Researcher: The target is a stress-response A/B barrel domain-containing protein from leotiomyceta, possibly just one domain of it.

Target sequence: MAPITHIVLFKYRSTLPWSTLQDHFTSFRGLQSTCLHPSTGAPYILSLRMGQNNSWEPHSKGMTHGFVLEFASQEHLDYYLLEDPVHAAFSAKARPLIEDSVVVDIQDGVLVGAKPEKPGRRAGGKWPGG

Starting nanobody, numbered sequentially: QVQLQESGGGLVQAGGSLRLSCAASGSIGDFAVWTWYRQAPGKQREWVATMWPGDVKNYASSVEGRFTLSRDNAKNTVYLQMNSLKPEDTAVYYCNLRTVLGEYWGQGTQVTVSS

In silico complex, binder last:
Amino acid sequence: MAPITHIVLFKYRSTLPWSTLQDHFTSFRGLQSTCLHPSTGAPYILSLRMGQNNSWEPHSKGMTHGFVLEFASQEHLDYYLLEDPVHAAFSAKARPLIEDSVVVDIQDGVLVGAKPEKPGRRAGGKWPGG
Amino acid sequence: QVQLQESGGGLVQAGGSLRLSCAASGSIGDFAVWTWYRQAPGKQREWVATMWPGDVKNYASSVEGRFTLSRDNAKNTVYLQMNSLKPEDTAVYYCNLRTVLGEYWGQGTQVTVSS
């Protein structure tokens, strides 16, 4: 299977101190080195790209930043989102900074098909990774 | 810049115990992840145990139930208590620290378990 691309768009609250955002982005960048898979003790985020939304088009829906992560498998992405203690601590600290979000997960070349919903997750959805 | 200092290795008879320490100099910040690895002569480095933020701990199956992680935040130090040691545990044990700023390694401490 192709790697999974985990795409996250965040709208950060407009009133945040720059130092708070800088610490947050440093911690976000740091996930690639600190998120370790429990079966290997090794990093499992294949790549992480991040930046300010610089689009001039009127289609951003207020999203201020984008983050693109790559995982080797669905199992790794599921672990990241549901079990990884570094991600959990990061997400808890990040949540008050984030006003809105969009999450899209894709595999390159898979353009048609159904992905089953997770049991018991229809109401509210999960807070996006990252 | 962070430097790691391991200590506590040595020679011990099978069934005995040792406590390894790894102390970090400098600021390690939030989200620090501590890992112990070991490497026996002629073998690949093997993951032993990981200490996660929030005192979450994970162990390799070969050591689970015998090795225990703990830490002292005031001293920026993690400990590996090794009980019921076997000759198969003989290796150089390396401390690894991952922070948001980088990855750091200790120089290693020798553990030798005689039968």

Modeller: Every structure and binding outcome here is computed, and none comes from measurement.

Researcher: The first mutant has leucine in place of the binder's Phe31 and phenylalanine in place of Trp52. In CDR1, Phe31 touches the target's Ser27, Ala89 and Phe90; in CDR2, Trp52 meets its Leu36, Pro85 and Val86. What happens?

Modeller: It is predicted to bind far better and becomes the best design so far. Only Ser27 drops out of those contacts, while the binder's Trp47 gains target Ser39. Smaller hydrophobic side chains may settle more easily here, though neither swap can be credited alone.

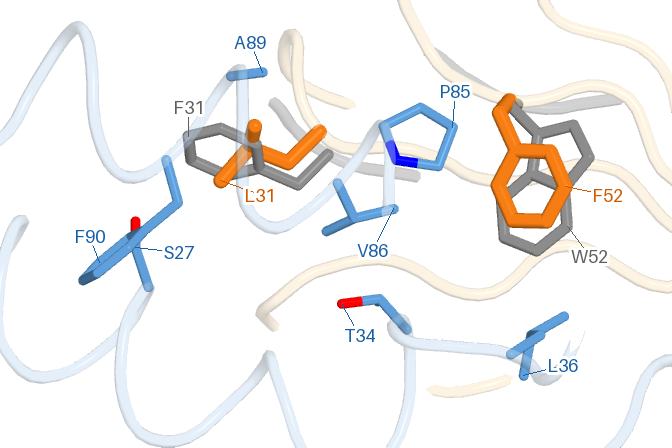
Leucine at 31 and phenylalanine at 52 near target Leu36, Pro85 and Phe90, with old side chains gray, new ones orange and target residues blue. In every panel, a dashed line is a polar contact in that particular model; only those that persist from model to model count as bonds in the text.

Researcher: What about serine in place of Val100, in CDR3, which touches target Thr26 and Ser27?

Modeller: That is a predicted gain, and it is carried forward. Ser100 keeps Thr26, which the binder's Leu101 now reaches too. A small polar group probably suits this hydroxyl-bearing stretch of helix.

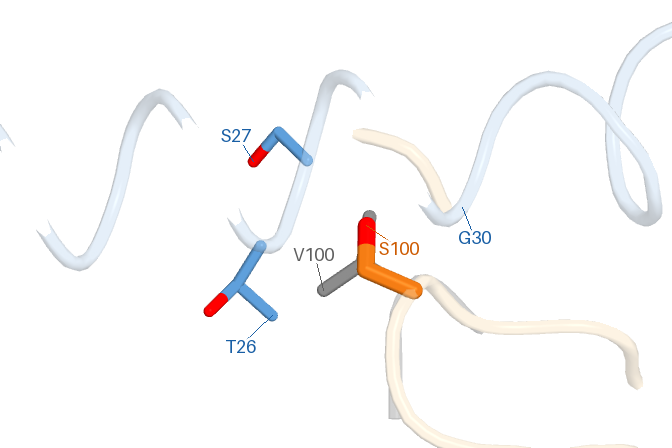
Serine at 100 beside target Thr26, Ser27 and Gly30.

Researcher: And serine in place of Val33, with arginine in place of Thr50? The valine rests against target Thr34 and Leu36, and the threonine grazes Leu36.

Modeller: The pair is predicted to bind far worse. Ser33 makes only faint contact. Arg50 meets Leu36 and hydrogen-bonds to the target's Gly41 backbone, but the binder's Trp47 loses target Ser39, Thr40 and Gly41. Arginine may be crowding that loop away.

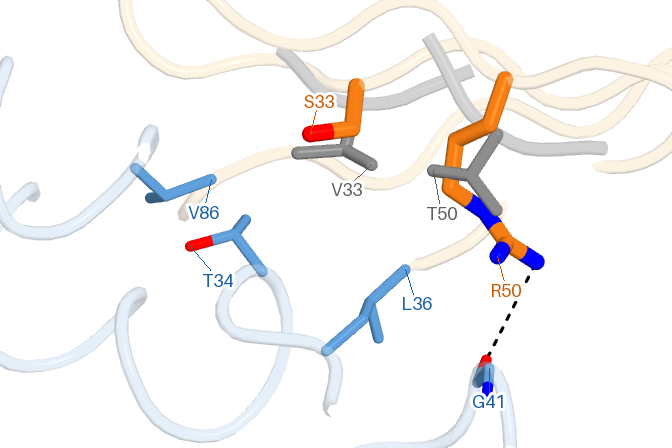
Serine at 33 and arginine at 50 with target Thr34, Leu36 and Gly41.

Researcher: How does histidine fare in place of Ser100, which touches target Thr26?

Modeller: A large predicted loss follows. His100 reaches both Thr26 and Ser27, but the binder's Leu101 loses Thr26, suggesting the ring is too bulky.

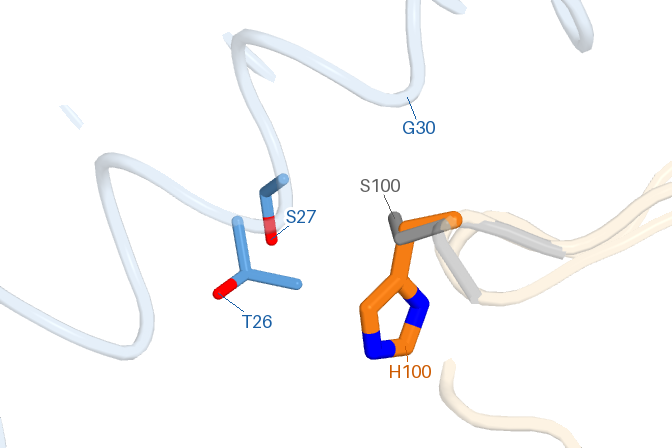
Histidine at 100 beside target Thr26 and Ser27.

Researcher: Take threonine in place of Phe52 and phenylalanine in place of Arg98. Phe52 covers target Leu36, Pro85 and Val86, while Arg98, in CDR3, touches Leu36 and hydrogen-bonds to the Ser33 backbone.

Modeller: This mutant is predicted to bind far worse, with no reliable placement on the target. Phenylalanine cannot donate arginine's hydrogen bond, which may matter, but either swap could be responsible.

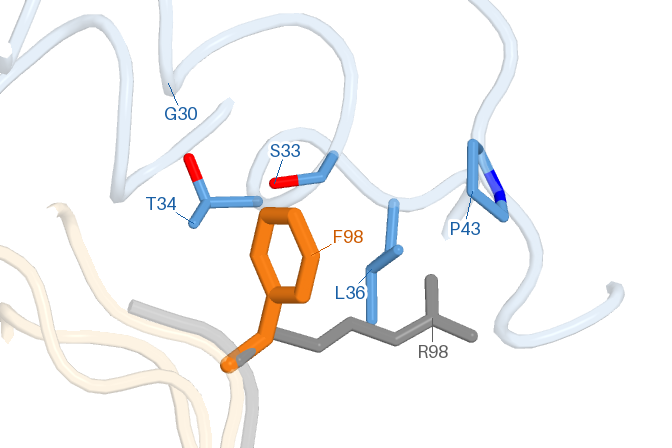
Phenylalanine at 98, overlaid on the earlier pose, near target Ser33 and Leu36.

Researcher: What of threonine in place of Val33, which meets target Thr34 and Leu36, plus aspartate in place of Ser100, next to target Thr26?

Modeller: Together they give a predicted loss. Asp100 hydrogen-bonds to target Ser27, but Thr33 makes only light contact. The binder's Arg98 also loses its hydrogen bond, Phe52 loses Val86, and Leu101 loses Thr26. The new bond apparently cannot make up for these.

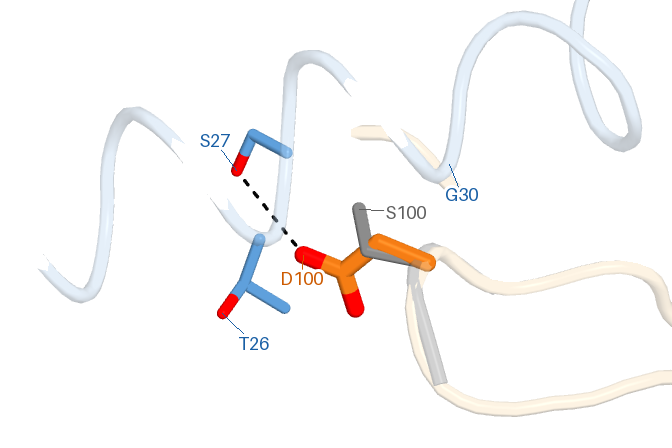
Aspartate at 100 with target Thr26 and Ser27.

Researcher: And leucine in place of Val56, a CDR2 residue lying against target Pro85?

Modeller: It is predicted to bind worse. Leu56 keeps Pro85, but the binder's Phe52 and Asn58 lose target Leu36 and Pro38 respectively. The longer side chain may nudge CDR2 out of position.

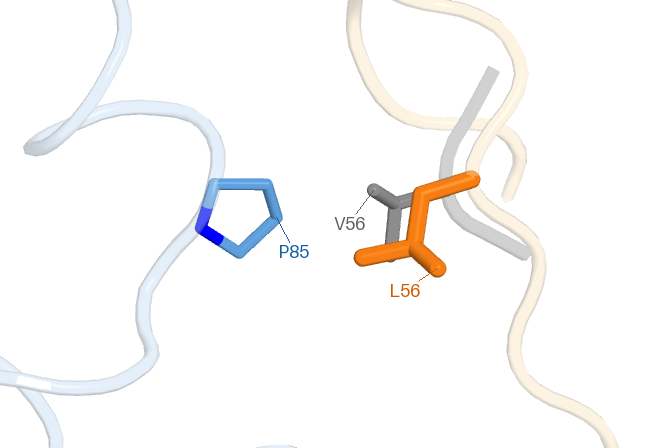
Leucine at 56 beside target Pro85.

Researcher: Suppose phenylalanine goes in place of Leu31 and glycine in place of Arg98. The leucine touches target Ala89 and Phe90; the arginine holds Ser33 and Leu36.

Modeller: The predicted loss is large, and no dependable pose emerges. The starting design has a pose with Phe31, so I suspect the missing arginine more, though this mutant doesn't separate them.

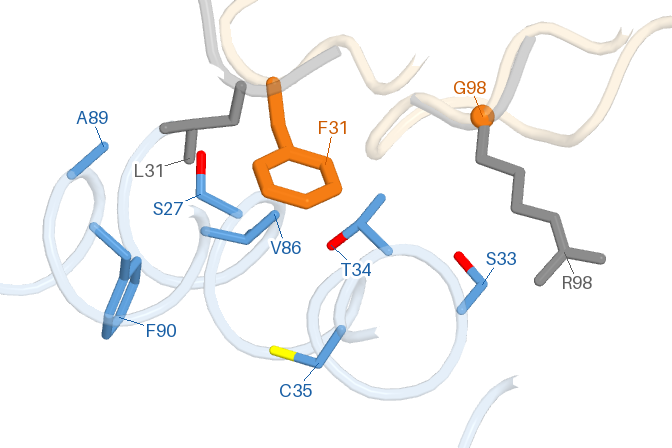
Phenylalanine at 31 and glycine at 98, overlaid on the earlier pose, near target Ser33, Ala89 and Phe90.

Researcher: What does tyrosine do in place of Phe52, against target Leu36, Pro85 and Val86?

Modeller: Predicted binding is essentially unchanged, so phenylalanine stays. Tyr52 keeps Pro85 and hydrogen-bonds to the Leu36 backbone, but gives up close packing with Leu36 and Val86. Those effects may cancel.

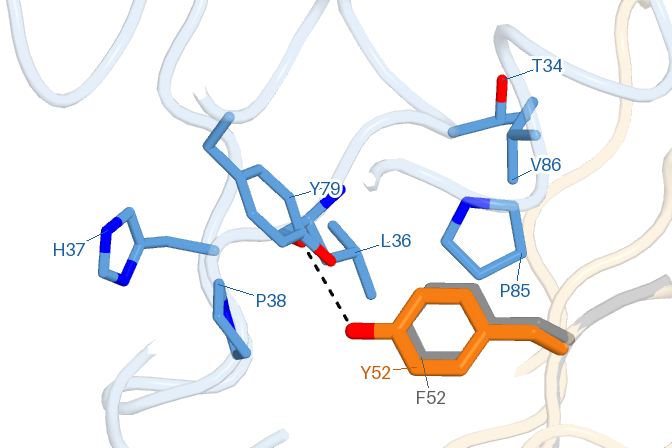
Tyrosine at 52 among target Leu36, Pro85 and Val86.

Researcher: And lysine in place of Arg98, which touches target Leu36 and bonds to the Ser33 backbone?

Modeller: Lysine is predicted to bind worse. It retains the charge and the Leu36 contact but loses the hydrogen bond. Arginine's reach and hydrogen-bonding geometry therefore seem to matter beyond its charge.

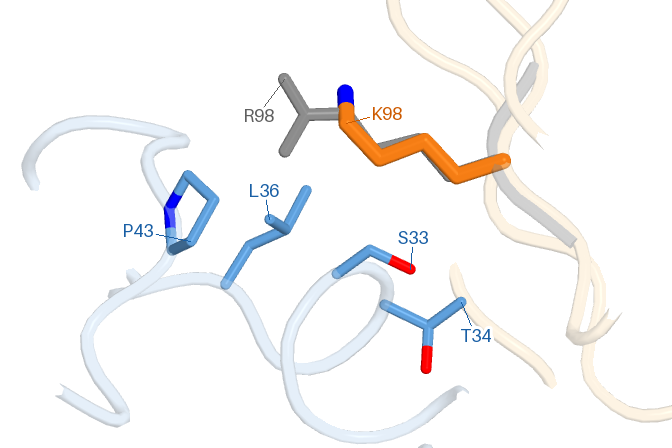
Lysine at 98 near target Ser33 and Leu36.

Researcher: How about glutamine in place of Phe52, the ring lying over target Leu36, Pro85 and Val86?

Modeller: That brings a predicted gain, making it the best design so far. Gln52 keeps only Pro85, so the contacts don't explain the improvement. An aromatic ring appears unnecessary here.

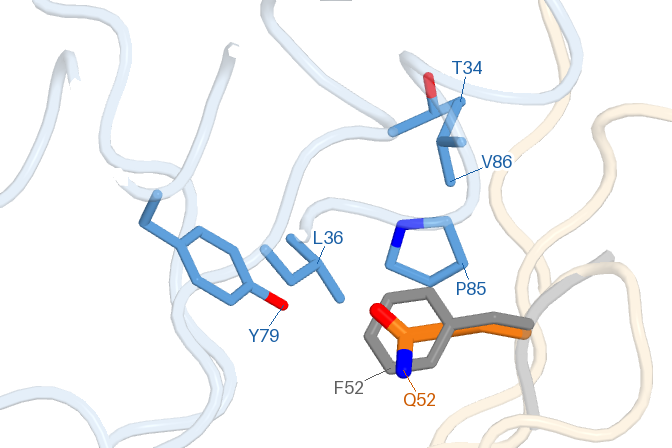
Glutamine at 52 near target Leu36, Pro85 and Val86.

Researcher: Consider alanine in place of Asp30 and proline in place of Val56. Asp30, in CDR1, forms a salt bridge with target Lys93, and Val56 touches Pro85.

Modeller: This one is predicted to bind far worse, and its position on the target is uncertain. Alanine cannot pair with lysine's charge, and proline may distort CDR2; either could explain it.

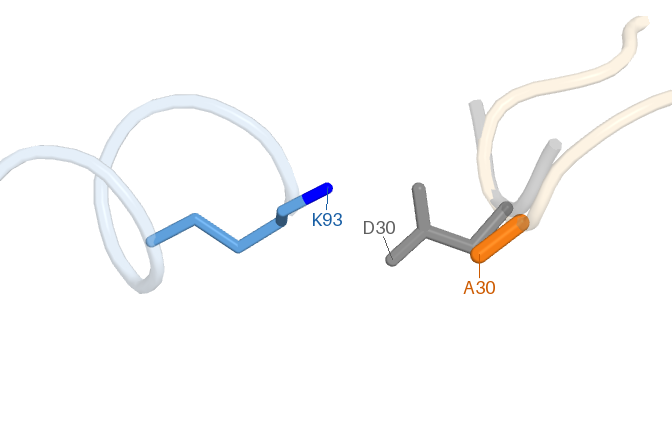
Alanine at 30, overlaid on the earlier pose, near target Lys93.

Researcher: What about methionine in place of Thr50, which brushes target Leu36 and Gly41, and isoleucine in place of Val56, beside target Pro85?

Modeller: There is a large predicted loss, and the binder sits differently. Met50 now meets the target's Pro85, Val86 and Ala89, and Ile56 its Asp23 and Lys93. The extra bulk may not fit the earlier arrangement.

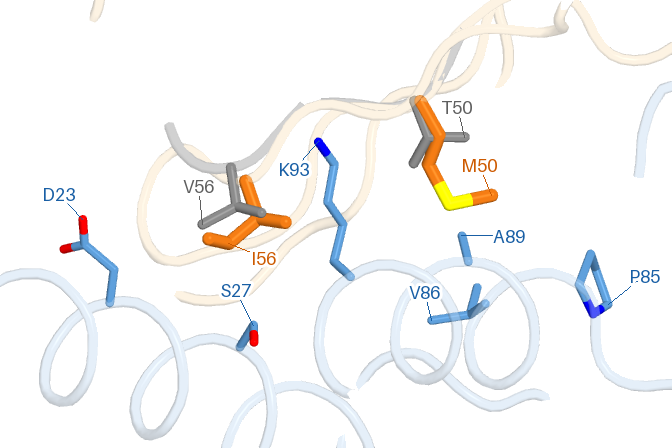
Methionine at 50 and isoleucine at 56 near target Asp23, Pro85 and Lys93, with the old binder overlaid on the new pose.

Researcher: And phenylalanine in place of Pro53, with aspartate in place of Thr99? The proline touches target Val86; the threonine skims Ser33 and Thr34.

Modeller: They are predicted to bind worse. Phe53 adds target Ala89, while Asp99 only grazes Thr34. The binder's Asp30 packs less closely with Lys93, yet new hydrogen bonds appear elsewhere, so the contacts offer no clear explanation.

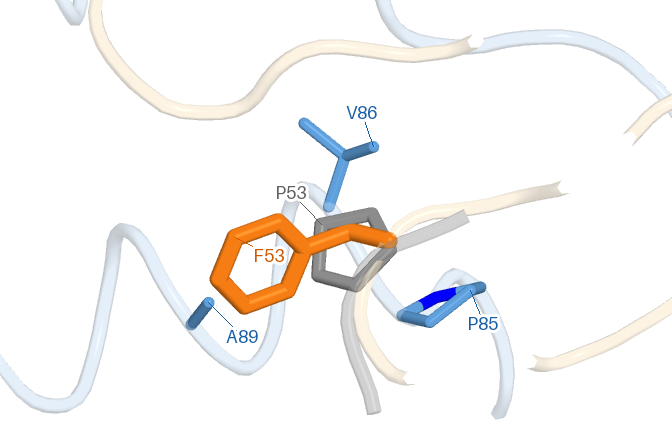
Phenylalanine at 53 near target Val86 and Ala89.

Researcher: Take arginine in place of Leu31, which meets target Ala89 and Phe90, and alanine in place of Thr35, lightly touching target Leu36.

Modeller: The result is a large predicted loss, with no trustworthy pose. A charge probably suits that hydrophobic patch poorly, although the alanine may contribute.

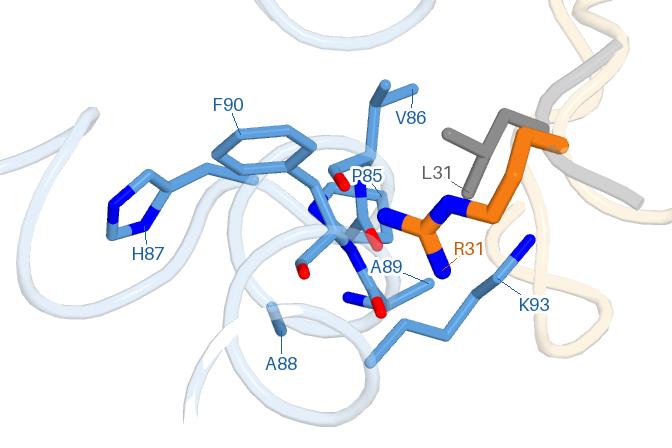
Arginine at 31, overlaid on the earlier pose, near target Ala89 and Phe90.

Researcher: What about valine in place of Gln52 and phenylalanine in place of Pro53, which touch target Pro85 and Val86 respectively?

Modeller: That mutant is predicted to bind far worse. Val52 keeps Pro85, and Phe53 reaches Val86 and Ala89, but the binder's Leu31 loses Ala89 and Phe90, and Asp30 loosens against Lys93. The ring may displace CDR1, though Leu31 holds on in the other Phe53 mutant, so valine may share responsibility.

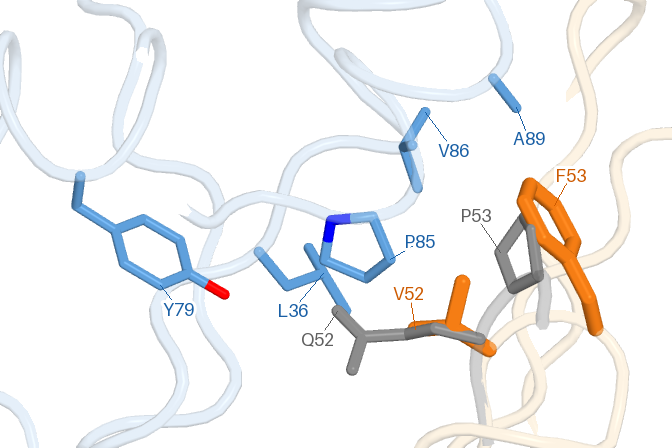
Valine at 52 and phenylalanine at 53 near target Pro85, Val86 and Ala89.

Researcher: Which design comes out best overall?

Modeller: The one carrying Leu31, Gln52 and Ser100. It is predicted to bind far better than the start, with a confidently modelled interface.

Its sequence: QVQLQESGGGLVQAGGSLRLSCAASGSIGDLAVWTWYRQAPGKQREWVATMQPGDVKNYASSVEGRFTLSRDNAKNTVYLQMNSLKPEDTAVYYCNLRTSLGEYWGQGTQVTVSS

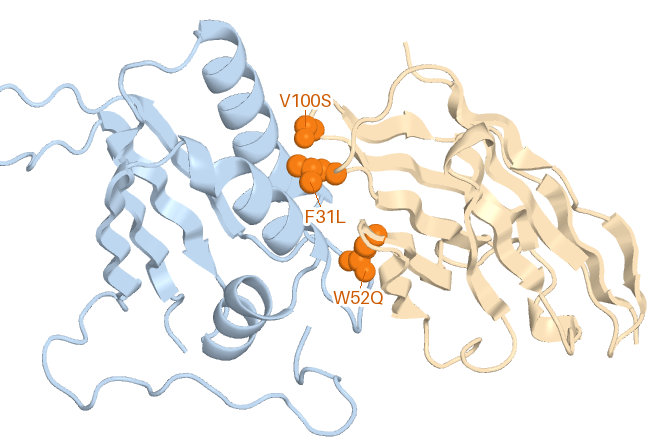
The whole complex, with the target pale blue, the binder pale orange and side chains differing from the start as orange spheres.

Researcher: What does this target want from a binder?

Modeller: The predictions favor arginine at 98 for the target's Ser33 backbone, a small polar residue at 100 beside its Thr26, and glutamine at 52 and compact valine at 56 against its Pro85. With less direct evidence, they favor an acid at 30 for target Lys93, leucine at 31 on Ala89 and Phe90, valine at 33 by Thr34 and Leu36, and proline at 53 on Val86. The binder's Trp47 and Asn58, never varied, hold the target loop from Pro38 to Gly41.

They disfavor replacing Arg98 or adding bulk at 56 or 100. Judging only from paired swaps, larger residues at 50 or 53 and a charge at 31 are also worth avoiding. A new contact often coincides with the loss of others, so judge each swap by the whole interface.